Tuning a nanobody against an Enterobacter SGNH hydrolase domain protein

A tryptophan on a helix is the landmark of this site on the SGNH hydrolase domain-containing protein from the Enterobacter cloacae complex. All structures and binding effects described here are computed predictions, not laboratory measurements.

Target sequence: MITVNQEKLDIVAAMKPQRVVITWMMTGVNSIQIPQEAVAGILDTINLIKRVSPESKIIVIGPVPQWKQNLVAVMLKYWDEFHTYPPKYMDFELDKSMFTWDEALKSGLEPHGVKYISALNEMCNEQGCITRVGDGVKDLSAADWGHLTPASSAYLVDKIKGQLLN

Starting nanobody: QVQLQESGGGLVQAGGSLRLSCAGSGRLFDNYALAWFRQAPGKEREFVSSIQWDGDLTVYRDSVKGRFTIARDNAANAVYLQMNSLKPEDTAVYYCAAADYKSRKRYWGQGTQVTVSS

In silico complex, binder last:
């Protein structure tokens, strides 16, 4: 089901990088109905990479927070409904299925020697998931329902850089 | 302080078009998001579209993608919603909203009625 781009495989084969980082994309989730299919597809991709670059360390970054609609809309809806600015962390209109996917990906991949980094672990807490990393519109955590803004991408990378380089 | 006034609503047959306008009084800054919401009788108010005041990001609810276009005119201090291929389910009061994420203040217009007849 999940396939790696042949151009990306050719780059890996030529470069022989020390580390290859795989990120889970939201559009892939829409075409896959159960986590077991995603795990299988990611493992197939990892096997293809190892065939062309056996010394590469493979790192998988799990899903980022997703919202039931665009985050700007979620924020404005919260503000309208509760008459207060949304909290920094919240579960209002959060798509909580991503936690199920995160758990399934981690438990399915780590037994196969894959280093798994949970983005949700870094971006969420008991109150929900982060809505912003600064005070401007461009500092919202998501640009839409689930793609990180440049500012929140930088925030995530900063939080996980030790895991990436370890 | 920002005040918002919608115009351009009305009655239109299915398949037709309308262009909604939202005129702002008071300065709108780069840290603002401008949005259209709509509310049909007996239903919750719902997000339709938004645009950052600096213009780089437009967002649409799925049911209006390809039919509606949001645009801004910073010189006129206005935001627009071009609504094409209108359907009876688009019937609602349409509200313009501005959100100042830095000061954490919000502004709503009074709404304009859009009615799409079959």
């Amino acid at each position: 089901m999940i396939t790696v781009n042949q151009e990306k495989l050719d780059i890996v084969a030529a470069m022989k990088p020390q580390r290859v980082v795989i990120t889970w994309m939201m559009t892939g989730v829409n075409s896959i109905q159960i986590p077991q299919e995603a795990v299988a597809g990611i493992l197939d991709t990892i096997n293809l990479i190892k065939r062309v670059s056996p010394e590469s360390k493979i790192i998988v970054i799990g899903p980022v927070p997703q919202w039931k609609q665009n985050l700007v809309a979620v924020m404005l809806k919260y503000w309208d409904e509760f008459h207060t600015y949304p909290p920094k962390y919240m579960d209002f209109e959060l798509d909580k299925s991503m936690f199920t996917w995160d758990e399934a990906l981690k438990s399915g991949l780590e037994p196969h020697g894959v280093k798994y980094i949970s983005a949700l672990n870094e971006m969420c807490n008991e109150q929900g998931c982060i809505t912003r990393v600064g005070d401007g519109v461009k500092d919202l955590s998501a640009a839409d329902w689930g793609h990180l803004t440049p500012a929140s991408s930088a925030y995530l990378v900063d939080k996980i850089k030790g895991q990436l380089l370890n | 302080q920002v005040q918002l006034q919608e115009s351009g609503g009305g009655l239109v047959q299915a398949g037709g078009s309308l262009r909604l306008s939202c005129a702002g009084s008071g300065r709108l800054f780069d840290n603002y998001a401008l949005a259209w919401f709509r509310q049909a009788p007996g239903k919750e108010r719902e997000f339709v579209s938004s645009i950052q005041w600096d213009g780089d990001l437009t967002v649409y609810r799925d049911s209006v993608k390809g039919r509606f276009t949001i645009a801004r005119d910073n010189a006129a201090n206005a935001v627009y919603l071009q609504m094409n291929s209108l359907k009876p389910e688009d019937t609602a009061v349409y509200y313009c909203a501005a959100a100042d994420y830095k000061s954490r203040k919000r502004y709503w217009g009074q709404g304009t009625q859009v009615t799409v007849s079959s």

Numbering runs sequentially along each chain, with no antibody scheme. The tryptophan is target W79, which shares its helix with V72, A73, M75, L76 and D80. Nearby target loops supply Y85 and the stretch from R132 to D144. At the start, the nanobody's framework residues F37, F47 and W108 lie against the helix, CDR2 meets the loops, and CDR3 reaches both.

Trial 1, A35Y/Y101V/R104W, is predicted to weaken binding. In CDR3, Y101 starts out against target M75, Y85, G136, V137 and L140, and R104 forms a salt bridge with target D135. A35 in CDR1 only grazes target L76. The variant cannot be placed reliably, so the lost ring and lost charge are only plausible causes.

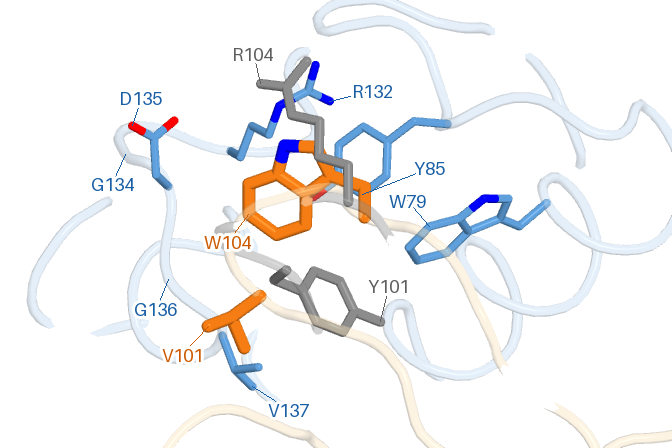
Y101V/R104W laid onto the earlier pose near target W79, Y85, D135 and V137, with old side chains gray, new ones orange and target residues blue. These views use one predicted model apiece and draw its polar contacts as dashes; the text counts only contacts that most of the models share.

Trial 2 makes N31Y/Y32G in CDR1 and is inferior by the score. Both original residues merely brush target V137, and the variant has no dependable pose, so the contacts explain little. Glycine may make the loop too flexible.

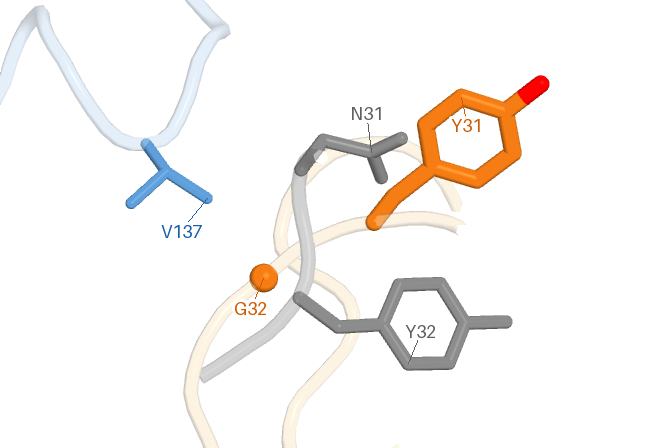
N31Y/Y32G beside target V137.

Trial 3, N31G/K102N/K105M, is expected to give a weaker binder. Binder N31 and K105 skim target V137 and W79 respectively, while K102 shares a backbone hydrogen bond with target D135. Asparagine could in principle keep that bond, and with the variant's placement uncertain, the cause stays open.

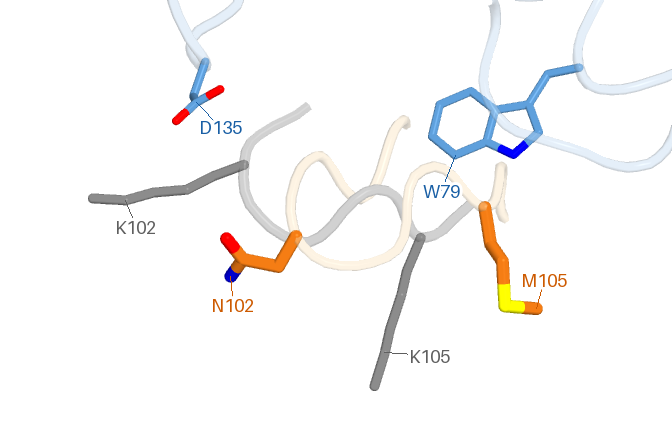
K102N/K105M laid onto the earlier pose, with target W79 and D135.

In trial 4, Y101L/R104F is predicted to weaken binding. No trustworthy pose emerges. Leucine offers less surface than the tyrosine spanning target M75, Y85 and V137, and phenylalanine cannot pair with the charge of target D135, so either mutation could be responsible.

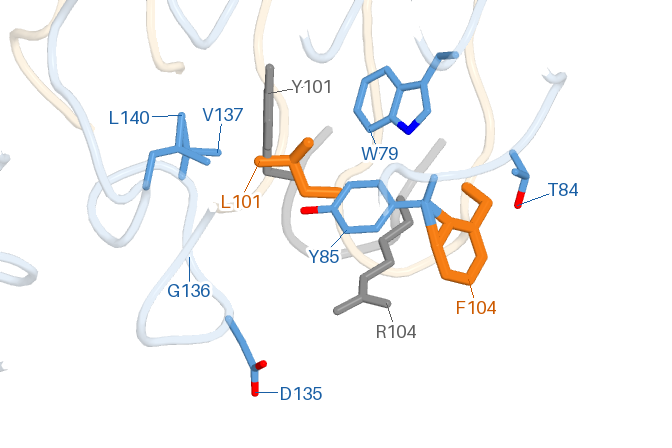
Y101L/R104F among target W79, Y85, D135, V137 and L140.

Trial 5 is A33I, which is predicted to strengthen binding greatly. This CDR1 alanine hardly reaches target V72 and V137, whereas isoleucine rests against V137. Binder V59 also gains contact with target V72, and binder Y101 with target L76 and W79. The larger hydrophobic side chain probably fills a gap between helix and loop and helps its neighbours settle. A33I is carried forward in the running best.

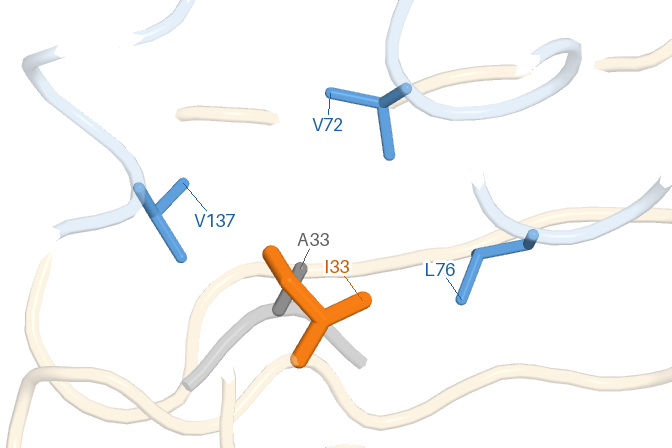
A33I with target V72, L76 and V137.

Trial 6, L57M/R104Y, is far inferior by the score. In CDR2, L57 only brushes target V72, V137 and A143, and methionine makes firmer contact with V72. Tyrosine at 104 stays against target Y85 and removes a positive charge from beside target R132, while binder Y101 gains a backbone hydrogen bond to Y85. These contacts look harmless and do not explain the drop, though arginine may suit the surroundings of the acidic target D135.

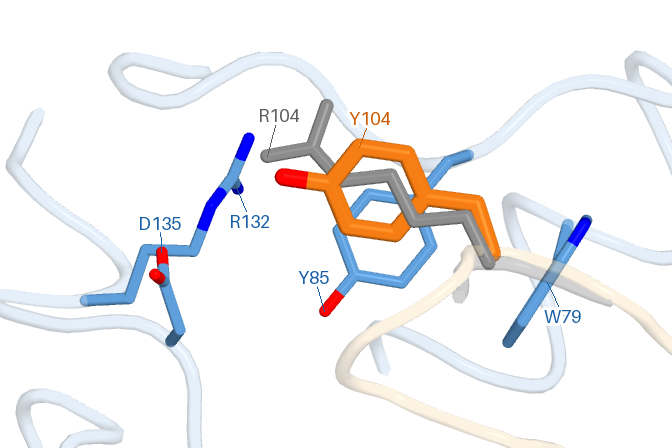
R104Y with target W79, Y85, R132 and D135.

Trial 7 brings L57M/Y101M, and the result is expected to be a stronger binder. Binder M57 again meets target V72. M101 keeps target Y85 and V137 and adds a backbone hydrogen bond to Y85, but gives up the tyrosine's contacts with M75, L76, W79 and L140. A flexible side chain may fit here more easily than a ring, although neither mutation is tested alone. Both join the running best.

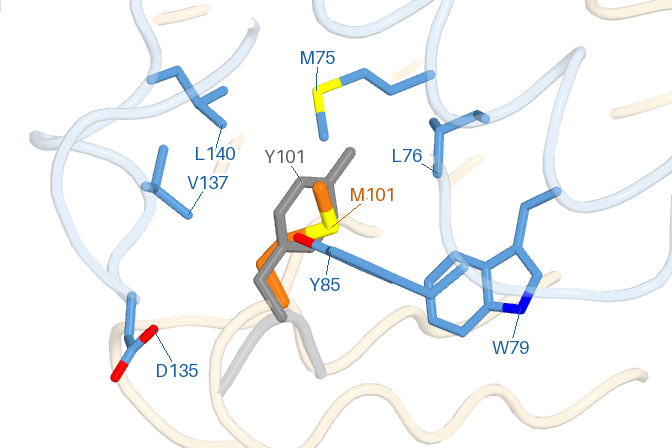
Y101M among target M75, W79, Y85, V137 and L140.

Trial 8, A99L in CDR3, is predicted to weaken binding. Leucine lies against target W79 just as alanine does. Elsewhere, binder F37 and W108 lose target D80, and M57 trades target V72 for A143, while binder M101 gains target L140 and R106 forms a salt bridge with D80. The extra bulk seems to rearrange the interface without a net benefit in this background.

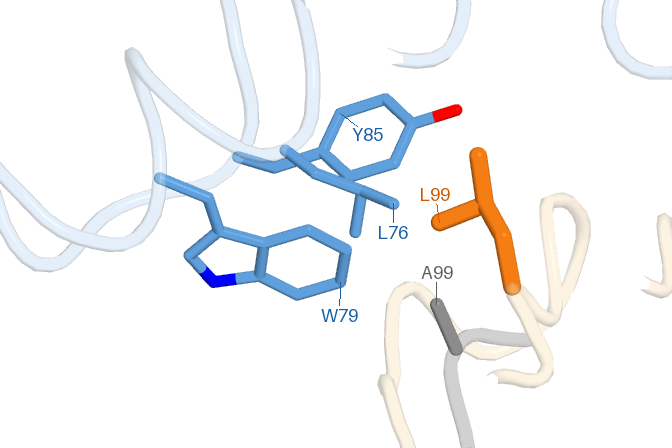
A99L beside target L76, W79 and Y85.

Trial 9 combines L34M/A99L/D100S and is superior by the score. The pose shifts, and L99 now touches both target L76 and W79. Binder I33 gains target L140, F37 moves from target D80 to A73, and F47 leaves target A73 and L76 for N70. Position 34 in CDR1 has no lasting target contact either way, and position 100 only skims W79, plus target Y85 as serine. Since A99L alone loses, one or both companions probably let the loops accommodate it. All three are carried forward.

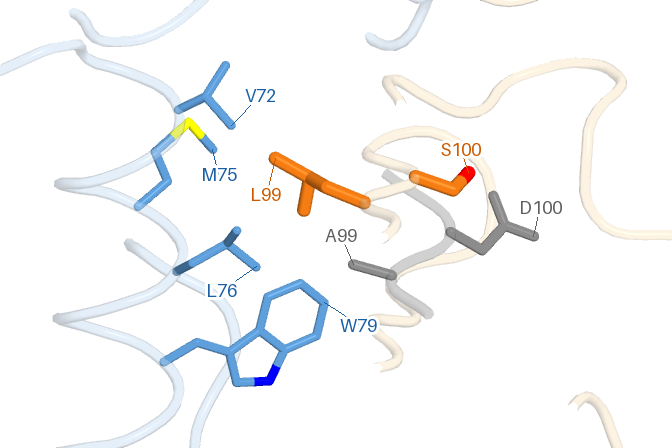
A99L/D100S with target V72, M75, L76 and W79.

Trial 10, N31V/M101H/R104V, is expected to give a much weaker binder. In the running best, M101 nestles among target M75, R132, D135, V137 and L140, R104 leans on target Y85, and N31 is peripheral. The variant has no reliable placement. A polar ring may fit poorly at 101, and valine may be too short at 104.

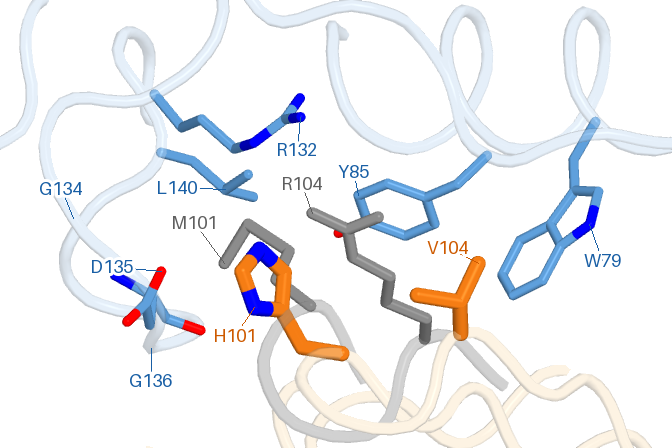
M101H/R104V with target Y85, R132, D135 and L140.

Trial 11 tests L99I, which is inferior by the score. Isoleucine keeps target L76 but loses W79. Binder M101 also loses target M75 and D135 while gaining G136, and binder W108 loses its hydrogen bond to target D80. The two side chains are the same size, so shape is the likely cause: branching next to the backbone seems less suited to spanning L76 and W79.

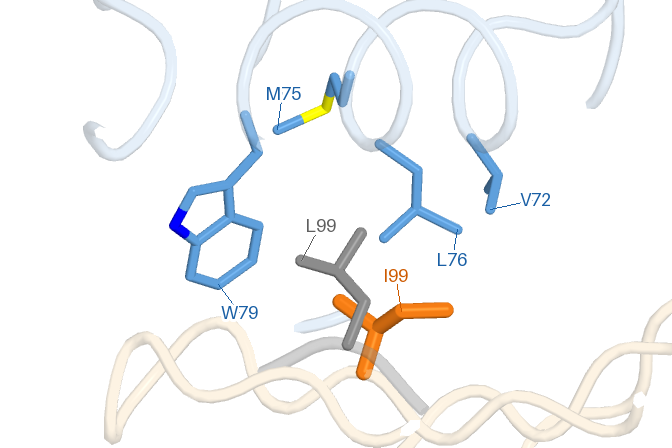
L99I with target V72, M75, L76 and W79.

With trial 12, N31D/Q52E/M101W, binding is predicted to weaken sharply. Q52 in CDR2 lies against target V137 and hydrogen bonds to its backbone, whereas glutamate, which lacks the amide donor, only grazes V137 and K138. Tryptophan at 101 picks up target L76, W79 and Y85 but leaves R132, D135 and L140. Position 31 stays marginal, and binder R106 loses its salt bridge to target D80. A looser hold on the target loop is a reasonable inference, though no single mutation can be blamed.

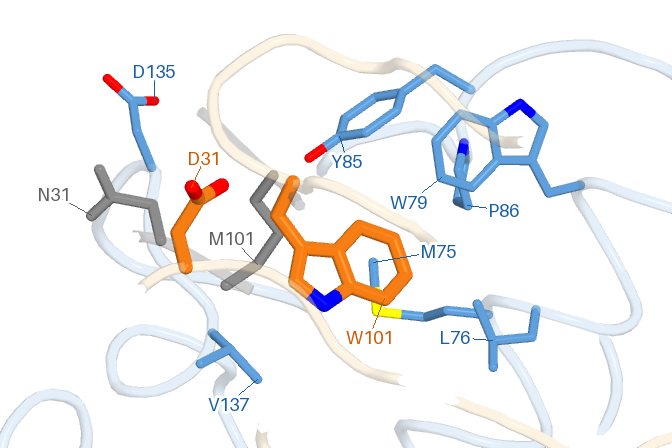
M101W/N31D with target M75, L76, W79, Y85 and V137.

Trial 13, A35Y/R106V, is expected to yield a weaker binder. Unlike alanine, tyrosine at 35 reaches target V72 and L76 and hydrogen bonds to the V72 backbone. Valine at 106 in CDR3 keeps target L76 and W79 but cannot make the salt bridge to D80. Binder I33 also loses target V72 and L140, and Q52 loses its hydrogen bond to target V137. These losses apparently outweigh the new contacts.

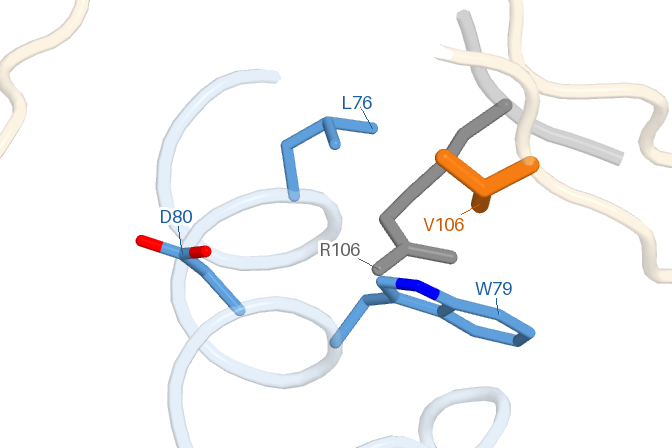
R106V beside target L76, W79 and D80.

Trial 14 makes D54I/G55S/R104L and is far inferior by the score. D54 and G55 in CDR2 have only glancing contact with target K138, while R104 rests on target Y85. The new pose is too uncertain to read. Losing the arginine is a recurring suspect, but the other mutations could also disturb the CDR2 turn.

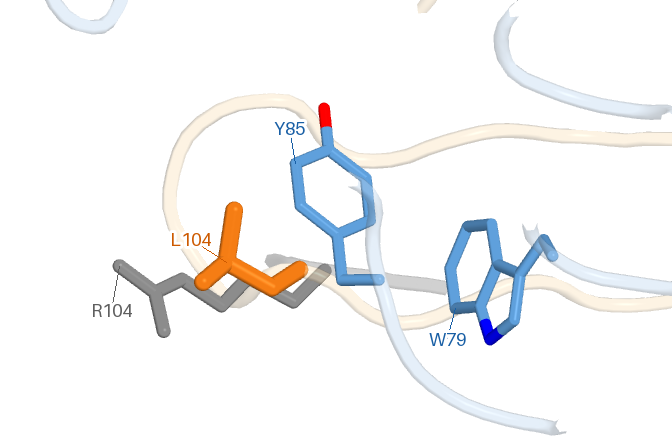
R104L with target W79 and Y85.

Trial 15, M57L/S103T, leaves predicted binding about the same. Either side chain at 57 touches target A143, and position 103 in CDR3 makes no consistent contact before or after. This hints that Y101M mattered more than L57M in trial 7, although the background has since changed. The running best stays as it is.

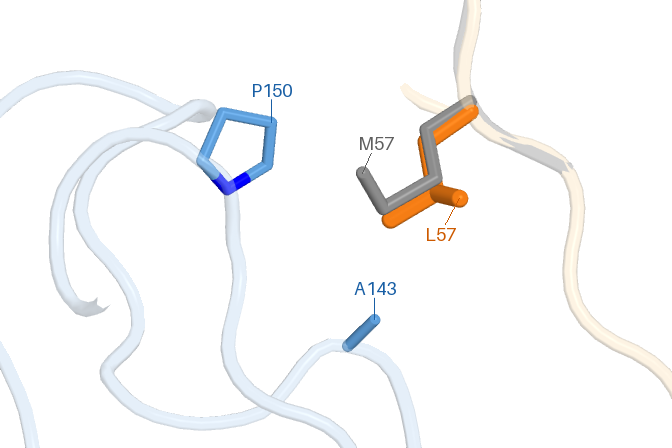
M57L with target A143 and P150.

The overall best is the design from trial 9, carrying A33I/L34M/L57M/A99L/D100S/Y101M. It is expected to be a much stronger binder than the start, and its interface is predicted with confidence.

Final nanobody: QVQLQESGGGLVQAGGSLRLSCAGSGRLFDNYIMAWFRQAPGKEREFVSSIQWDGDMTVYRDSVKGRFTIARDNAANAVYLQMNSLKPEDTAVYYCAALSMKSRKRYWGQGTQVTVSS

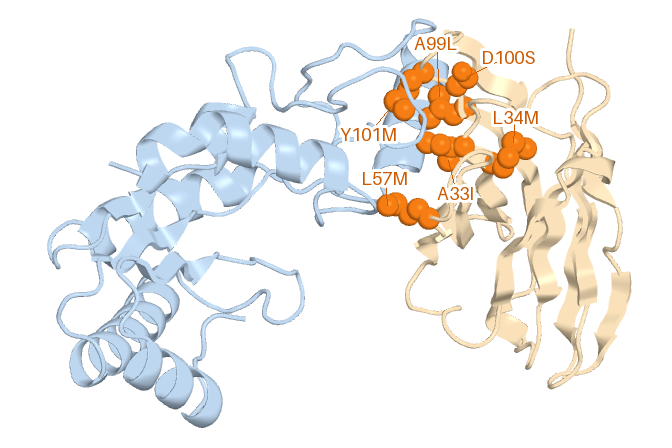
The whole final complex, with the target pale blue, the binder pale orange and the side chains that differ from the start as orange spheres.

Against this target, the predictions favor well-fitted aliphatic side chains across the helix and the neighbouring loop. The clearest case is isoleucine at binder 33, against target V72, V137 and L140. Methionine at 101 reaches between target M75 and the loop. Leucine at 99 spans target L76 and W79, but is favored only in the company of L34M/D100S. Around this core, the favored design keeps binder Q52 and K102 hydrogen bonded to the target loop's backbone, R104 on target Y85, R106 and W108 paired with target D80, and the framework aromatics F37 and F47 on or beside the helix. Binder position 57 appears to accept leucine or methionine.

The predictions argue against isoleucine at 99. They also disfavor every variant that replaces binder Q52, R104 or R106, alters N31, puts tyrosine at 35, or puts valine, leucine, histidine or tryptophan at 101, though each of those changes comes with others. On balance, they favor adding hydrophobic bulk where it fills a gap while keeping the polar contacts around it.